Edits to a Minibinder Against an LprI-like N-terminal Domain

The target is a lysozyme inhibitor LprI-like N-terminal domain-containing protein from Alphaproteobacteria.

Target sequence: MRALALALMAAFPTAALSDPVGECGGGSQVEIADCLALQEDAAEQSMQTILGFARASAAELDEITERSVALPALEAAQTAWETYRAAQCDFIGSTYGGGSGTGIAIRSCRIELTRARETELRHTIR

Starting design, a 63-residue minibinder: QKKRRFRRMLAAVIEEAKELEKNGRSKEAIKQYLSSMIDFFSHFDDDDDEVDEVEDALEELLD

Every structure and every binding result described here is a computed prediction from models of the target and binder together; none was measured in a laboratory.

1. The starting design serves as the first template. The candidate carries three edits, S26R, Q32Y and Y33L. In the template, S26 sits in the loop between helices 1 and 2 and only grazes the target's L38. Q32, on helix 2, rests against the target's A42. Y33, its neighbor, lies against the target's Q45, S46 and T49 and hydrogen-bonds to T49. The candidate ranks far lower, and the template stays. The model finds no reliable placement for it, so there are no new contacts to read. One likely contributor is Y33L, since leucine has no hydroxyl with which to keep the bond to T49.

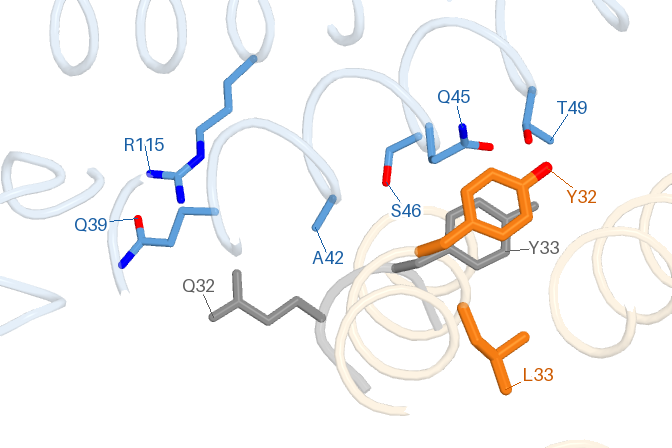
Close-up of Q32Y and Y33L laid onto the template's pose, with the old side chains in gray, the new ones in orange and target residues including A42, Q45, S46 and T49 in blue. Each close-up shows one of several predicted models, with close polar atoms joined by dashes; some don't hold up in repeat predictions, and the text doesn't count them.

2. Two methionines change, through the edits M9K and M37L. M9 is on helix 1 and lies against the target's F53. M37 is on helix 2 and fills in against the target's S46, T49 and I50. Predicted affinity falls a long way, and the template is kept. Again no dependable pose emerges. Both edits alter nonpolar contacts, but they arrive together and nothing here shows which one does the harm.

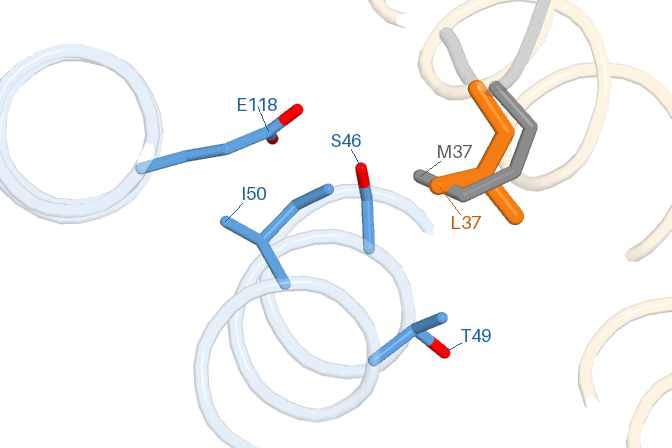
Close-up of M37L, with the target's S46, T49, I50 and E118.

3. The edits are A12E, V13I and M37G. A12 and V13 sit side by side on helix 1, both touching the target's F53, while M37 covers S46, T49 and I50 from helix 2. This candidate ranks far below the template, which remains in place. The binder is not placed with any confidence. Glycine has no side chain to cover the target at position 37, which probably contributes, though the other two edits may share the blame.

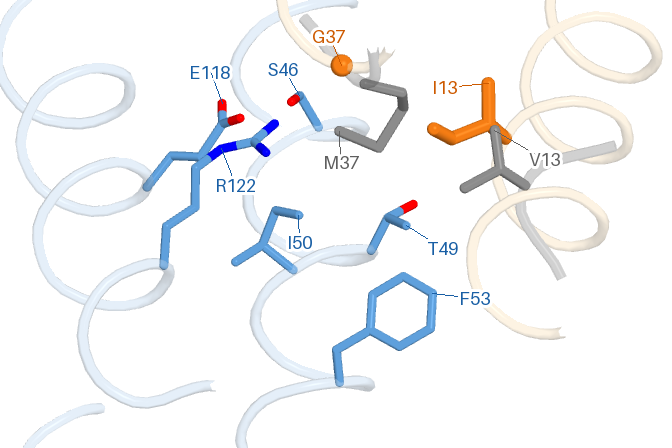
Close-up of M37G and V13I, with target residues including S46, T49, I50 and F53.

4. Here the edits are M9V, on helix 1, and E28Y, near the start of helix 2. M9 touches the target's F53, and E28 rests against the target's L38. The result is a large drop in predicted affinity, so the template does not change. The modeled complex is too uncertain to show what V9 or Y28 would touch. Valine is shorter than methionine and may reach F53 less well, but the effect of E28Y cannot be separated from it.

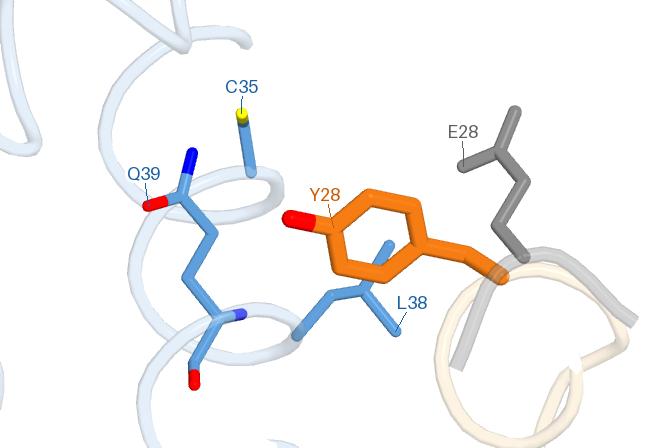
Close-up of E28Y laid onto the template's pose, with the target's C35, L38 and Q39.

5. Three edits come together: A12N, Y33I and D39Y. A12 touches the target's F53 from helix 1. On helix 2, Y33 covers Q45, S46 and T49 with a hydrogen bond to T49, and D39 forms a salt bridge with the target's R122. The candidate ranks far lower and is set aside. No trustworthy pose is available. A plausible part of the cause is D39Y, because tyrosine lacks the negative charge that pairs with R122.

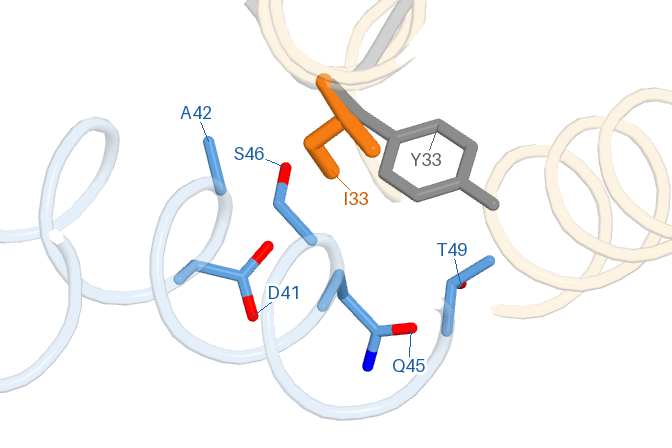
Close-up of Y33I laid onto the template's pose, with target residues including Q45, S46 and T49.

6. The edits are K3E and M37L. K3, near the start of helix 1, has no steady contact with the target, whereas M37 lies against the target's S46, T49 and I50. Predicted affinity falls, plainly but not drastically, and the template stands. This time the pose can be read: L37 keeps T49 and I50 but loses S46, and E3 still touches nothing steadily. R25, in the loop, also loses its packing against the target's D41. Leucine's different shape may cover this patch less fully than methionine does.

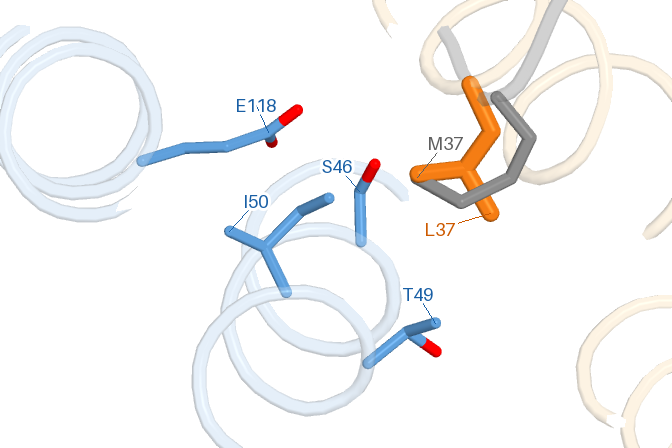
Close-up of M37L, with the target's S46, T49, I50 and E118.

7. This candidate has the edits R5Y and F44Y. R5, on helix 1, forms a salt bridge with the target's E60, lies against R126, and hydrogen-bonds through its side chain to the backbone of R126. F44, toward the end of helix 2, lies against the target's I125 and R126. The outcome is a far lower rank, and the template carries on. The model gives no firm position for the binder. Losing the positive charge opposite E60 is a likely reason, though F44Y is not tested separately.

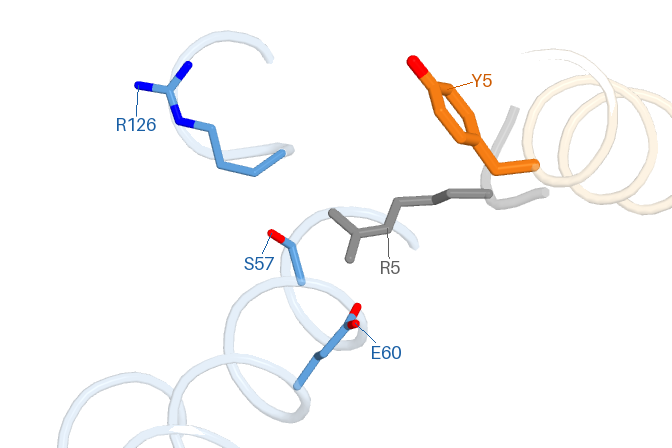
Close-up of R5Y laid onto the template's pose, with the target's S57, E60 and R126.

8. The edits are M9L and R25E. M9 touches the target's F53. R25, in the loop, both lies against the target's D41 and forms a salt bridge with it. Predicted affinity falls steeply, leaving the template as it was. No pose is reliable enough to list contacts. R25E probably hurts, since it sets a negative side chain toward the negative D41, where the two should repel.

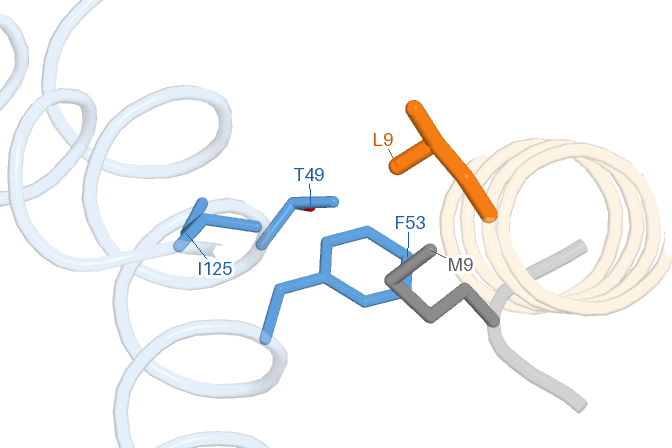
Close-up of M9L, with the target's T49, F53 and I125.

9. Neighbors on helix 2 change in the edits Q32V and Y33N. Q32 rests against the target's A42, and Y33 lies against Q45, S46 and T49 while hydrogen-bonding to T49. The candidate ranks far lower than the template, which is retained. The modeled binder has no settled position. Asparagine is smaller than tyrosine and has no aromatic ring, so it likely covers less of the target, but Q32V may matter too.

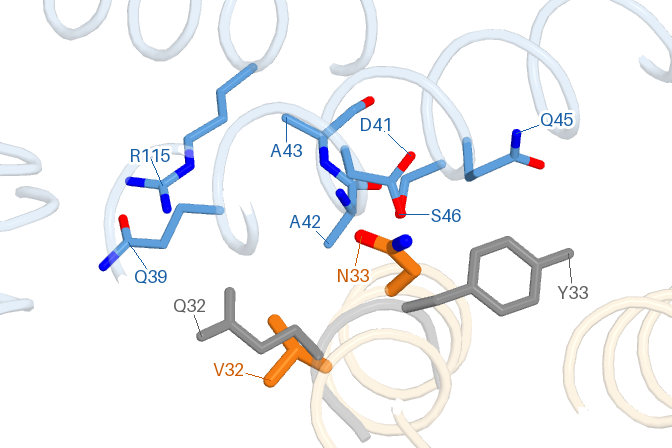
Close-up of Y33N and Q32V laid onto the template's pose, with target residues including A42, Q45 and S46.

10. The edits are L20A and Y33L. L20, near the end of helix 1, lies against the target's Q45. Y33 shares that residue, also covers S46 and T49, and hydrogen-bonds to T49. Predicted affinity drops sharply, and the template is unchanged. The model cannot place this candidate with confidence. Both edits remove bulk near Q45, which may weaken the contact there.

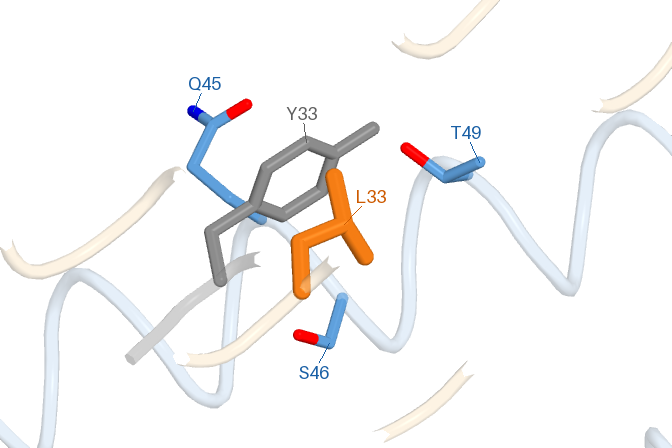
Close-up of Y33L laid onto the template's pose, with the target's Q45, S46 and T49.

11. The edits are M9R and R25K. M9 touches the target's F53 from helix 1, and R25 pairs with the target's D41 from the loop, both packing and forming a salt bridge. Predicted affinity rises, and this candidate becomes the template. R9 still lies against F53 and adds a hydrogen bond from its side chain to the backbone of R126. K25 keeps the salt bridge with D41. A12 and V13 both lose their contact with F53. Arginine's long side chain, polar at its tip, probably allows it to serve both target residues, although the pair of edits is not separated.

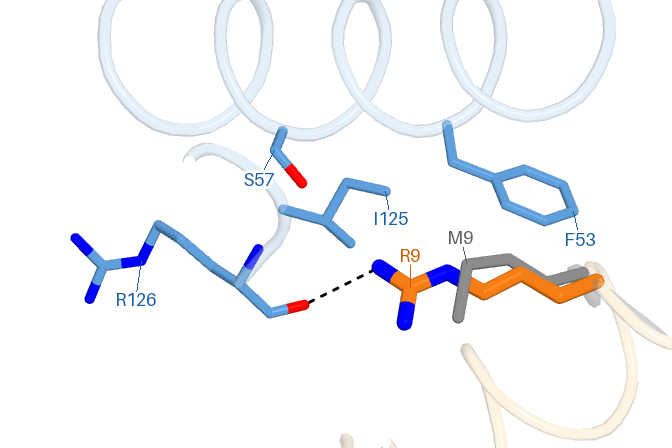
Close-up of M9R, with the target's F53, S57, I125 and R126.

12. Working from the new template, the edits are R5K, A29V and H43F. R5 forms a salt bridge with the target's E60 and lies against R126. A29, on helix 2, lightly brushes L38 and A42, and H43, further along the same helix, has no steady contact. The candidate ranks level with the template, which is kept. K5 holds the salt bridge but not the packing on R126. V29 now lies against L38, D41 and A42, and F43 reaches H123. V13 regains F53, while S36 loses its hydrogen bond to S46. Gains and losses may roughly cancel.

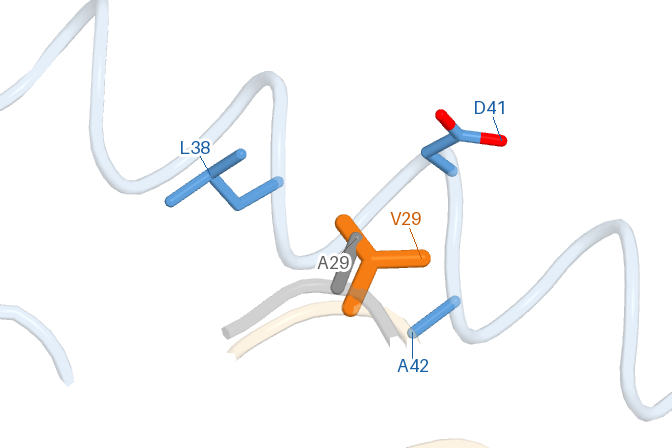
Close-up of A29V, with the target's L38, D41 and A42.

13. The edits are S36A and D52K. S36, in the middle of helix 2, hydrogen-bonds to the target's S46 and E118, and its backbone makes a further hydrogen bond to R122. D52, on helix 3, has no steady contact with the target. The candidate ranks far lower, so the template holds. Its pose is not dependable. Alanine has no hydroxyl to replace the side-chain hydrogen bonds of serine, a likely factor, but D52K also changes the binder's charge.

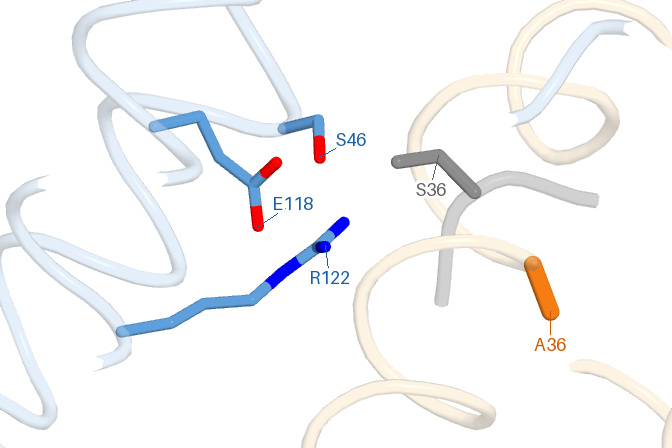
Close-up of S36A, with the target's S46, E118 and R122.

14. The edits are K25Y, S26D and Y33F. K25 forms a salt bridge with the target's D41, its loop neighbor S26 only grazes L38, and Y33 covers Q45, S46 and T49 with a hydrogen bond to T49. Predicted affinity falls, and the template does not move. Y25 lies against D41 without a salt bridge, and D26 now rests on L38. F33 keeps all three of its packing contacts but not the hydrogen bond. R5 loses R126 and E28 loses L38, while V13 gains F53, and S36 trades its bond to S46 for one to R122. The lost salt bridge and the lost hydroxyl are both plausible causes.

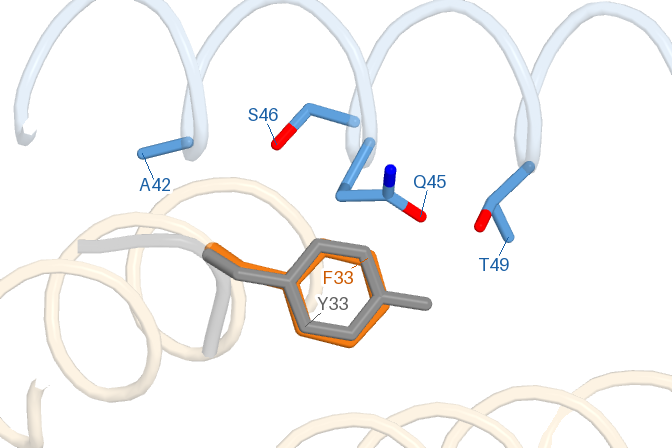
Close-up of Y33F, with the target's A42, Q45, S46 and T49.

15. The edits are R9F, S26Y and F40R. R9 lies against the target's F53 and hydrogen-bonds to the backbone of R126. S26 grazes L38. F40, on helix 2, sits among the target's I50, F53, R122 and I125. The candidate ranks far lower, and the template remains. No convincing pose results. F40R likely contributes, because it brings a positive charge close to the positive R122 and gives up an aromatic ring.

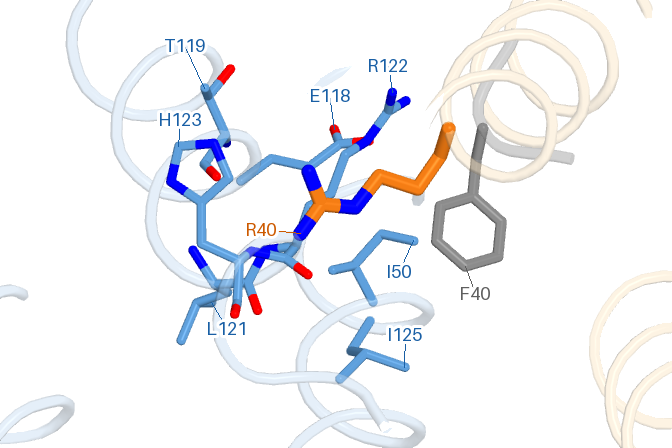
Close-up of F40R laid onto the template's pose, with target residues including I50, E118, R122 and I125.

16. The edits are R9K, E16Y and D39E. R9 touches F53 and hydrogen-bonds to the backbone of R126. E16, on helix 1, grazes the target's Q45 and T49, and D39 forms a salt bridge with R122. Predicted affinity falls, and the template is retained. Yet K9 makes the same contacts as R9, E39 keeps the salt bridge, and Y16 now lies against Q45. V13 gains F53, and S36 loses its hydrogen bond to S46. These contacts do not clearly explain the lower rank.

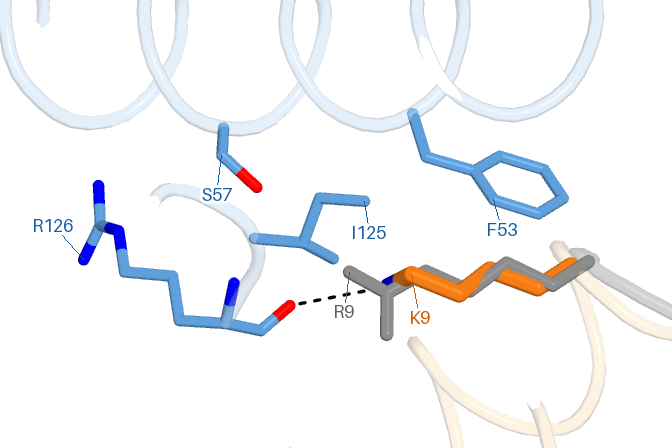
Close-up of R9K, with the target's F53, S57, I125 and R126.

17. The edits are A29V, Q32M and A57Q. A29 brushes the target's L38 and A42, Q32 rests against A42, and A57, on helix 3, has no steady contact. The candidate ranks higher and becomes the template. V29 lies against L38, D41 and A42, while M32 covers L38, Q39 and A42. Q57 still touches nothing steadily. S36 exchanges its hydrogen bond to S46 for one to R122. The wider nonpolar cover around L38 and A42 probably helps, though the share of each edit is unknown.

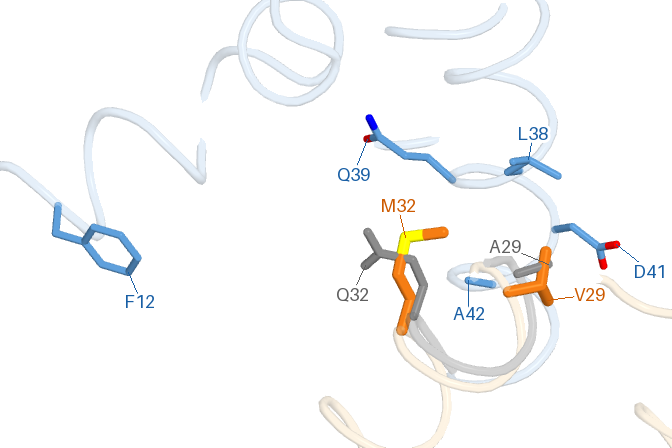
Close-up of Q32M and A29V, with target residues including L38, Q39, D41 and A42.

18. The edits are V29I, D39Y and F40Q, all on helix 2. V29 lies against L38, D41 and A42, D39 forms a salt bridge with R122, and F40 sits among I50, F53, R122 and I125. Predicted affinity falls, and the template stays. I29 repeats the contacts of V29. Y39 loses the salt bridge and merely grazes T119. Q40 hydrogen-bonds to E118, T119 and R122 but no longer touches F53 or I125. Elsewhere, R9 gains a hydrogen bond to S57, and A12 and F41 gain F53, while S36 loses both hydrogen bonds to R122 and F44 loses R126. The missing charge at position 39 is a likely cause, and the new polar contacts do not make up the difference.

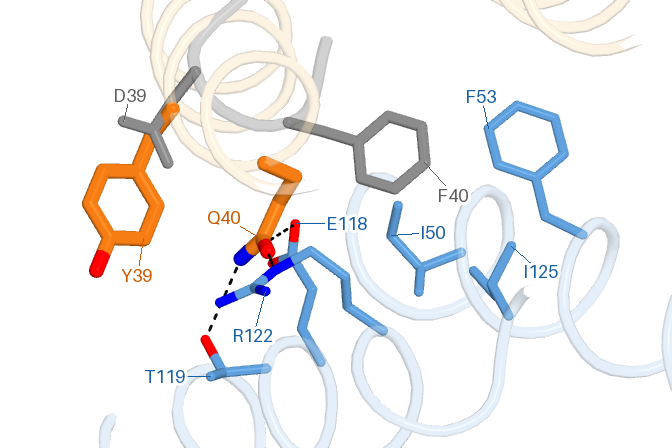
Close-up of F40Q and D39Y, with target residues including I50, F53, R122 and I125.

The overall best is the candidate from paragraph 17. It differs from the starting design by M9R, R25K, A29V, Q32M and A57Q, and its predicted affinity is far higher.

Final design: QKKRRFRRRLAAVIEEAKELEKNGKSKEVIKMYLSSMIDFFSHFDDDDDEVDEVEDQLEELLD

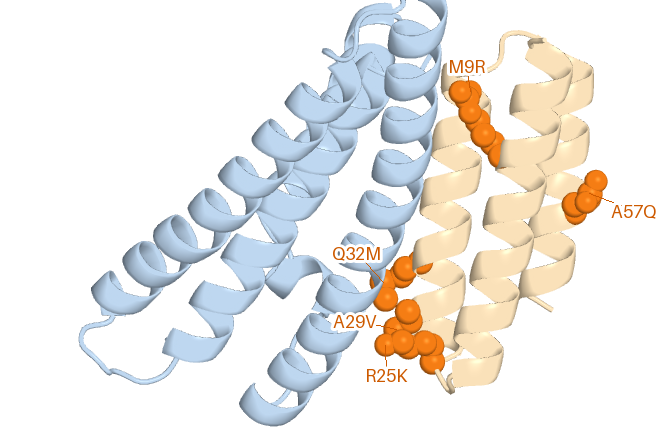
The whole final complex, with the target in pale blue, the binder in pale orange and the side chains that differ from the starting design as orange spheres.

Taken together, the predictions favor a binder whose helix 2 carries a mostly nonpolar face edged with charge. Position 37 favors methionine against S46, T49 and I50, as candidates with leucine or glycine there rank lower. Position 40 favors phenylalanine among I50, F53, R122 and I125, where arginine and glutamine both appear in losing candidates. Position 33 favors tyrosine: leucine, isoleucine and asparagine come with large drops, and phenylalanine, which keeps the ring but not the hydrogen bond, with a smaller one. Valine at 29 and methionine at 32 suit the patch around L38 and A42, although their benefit is seen only in combination.

Charge should match its partner. Position 5 needs a positive side chain for E60, and lysine appears to serve about as well as arginine. Position 25 also favors a positive one, for D41. Position 39 favors aspartate for R122; glutamate keeps the salt bridge, but in a candidate that ranks lower. Serine at 36 offers hydrogen bonds that alanine's side chain cannot. At position 9, arginine can combine contact with F53 and a hydrogen bond to the backbone of R126. Lysine can make the same contacts, but both candidates carrying it rank lower.

What to avoid is a negative charge facing D41, a positive one beside R122 at position 40, and the loss of the ring at position 33. Most of these edits were tried in company, so each lesson is a lean in the predictions rather than a settled rule.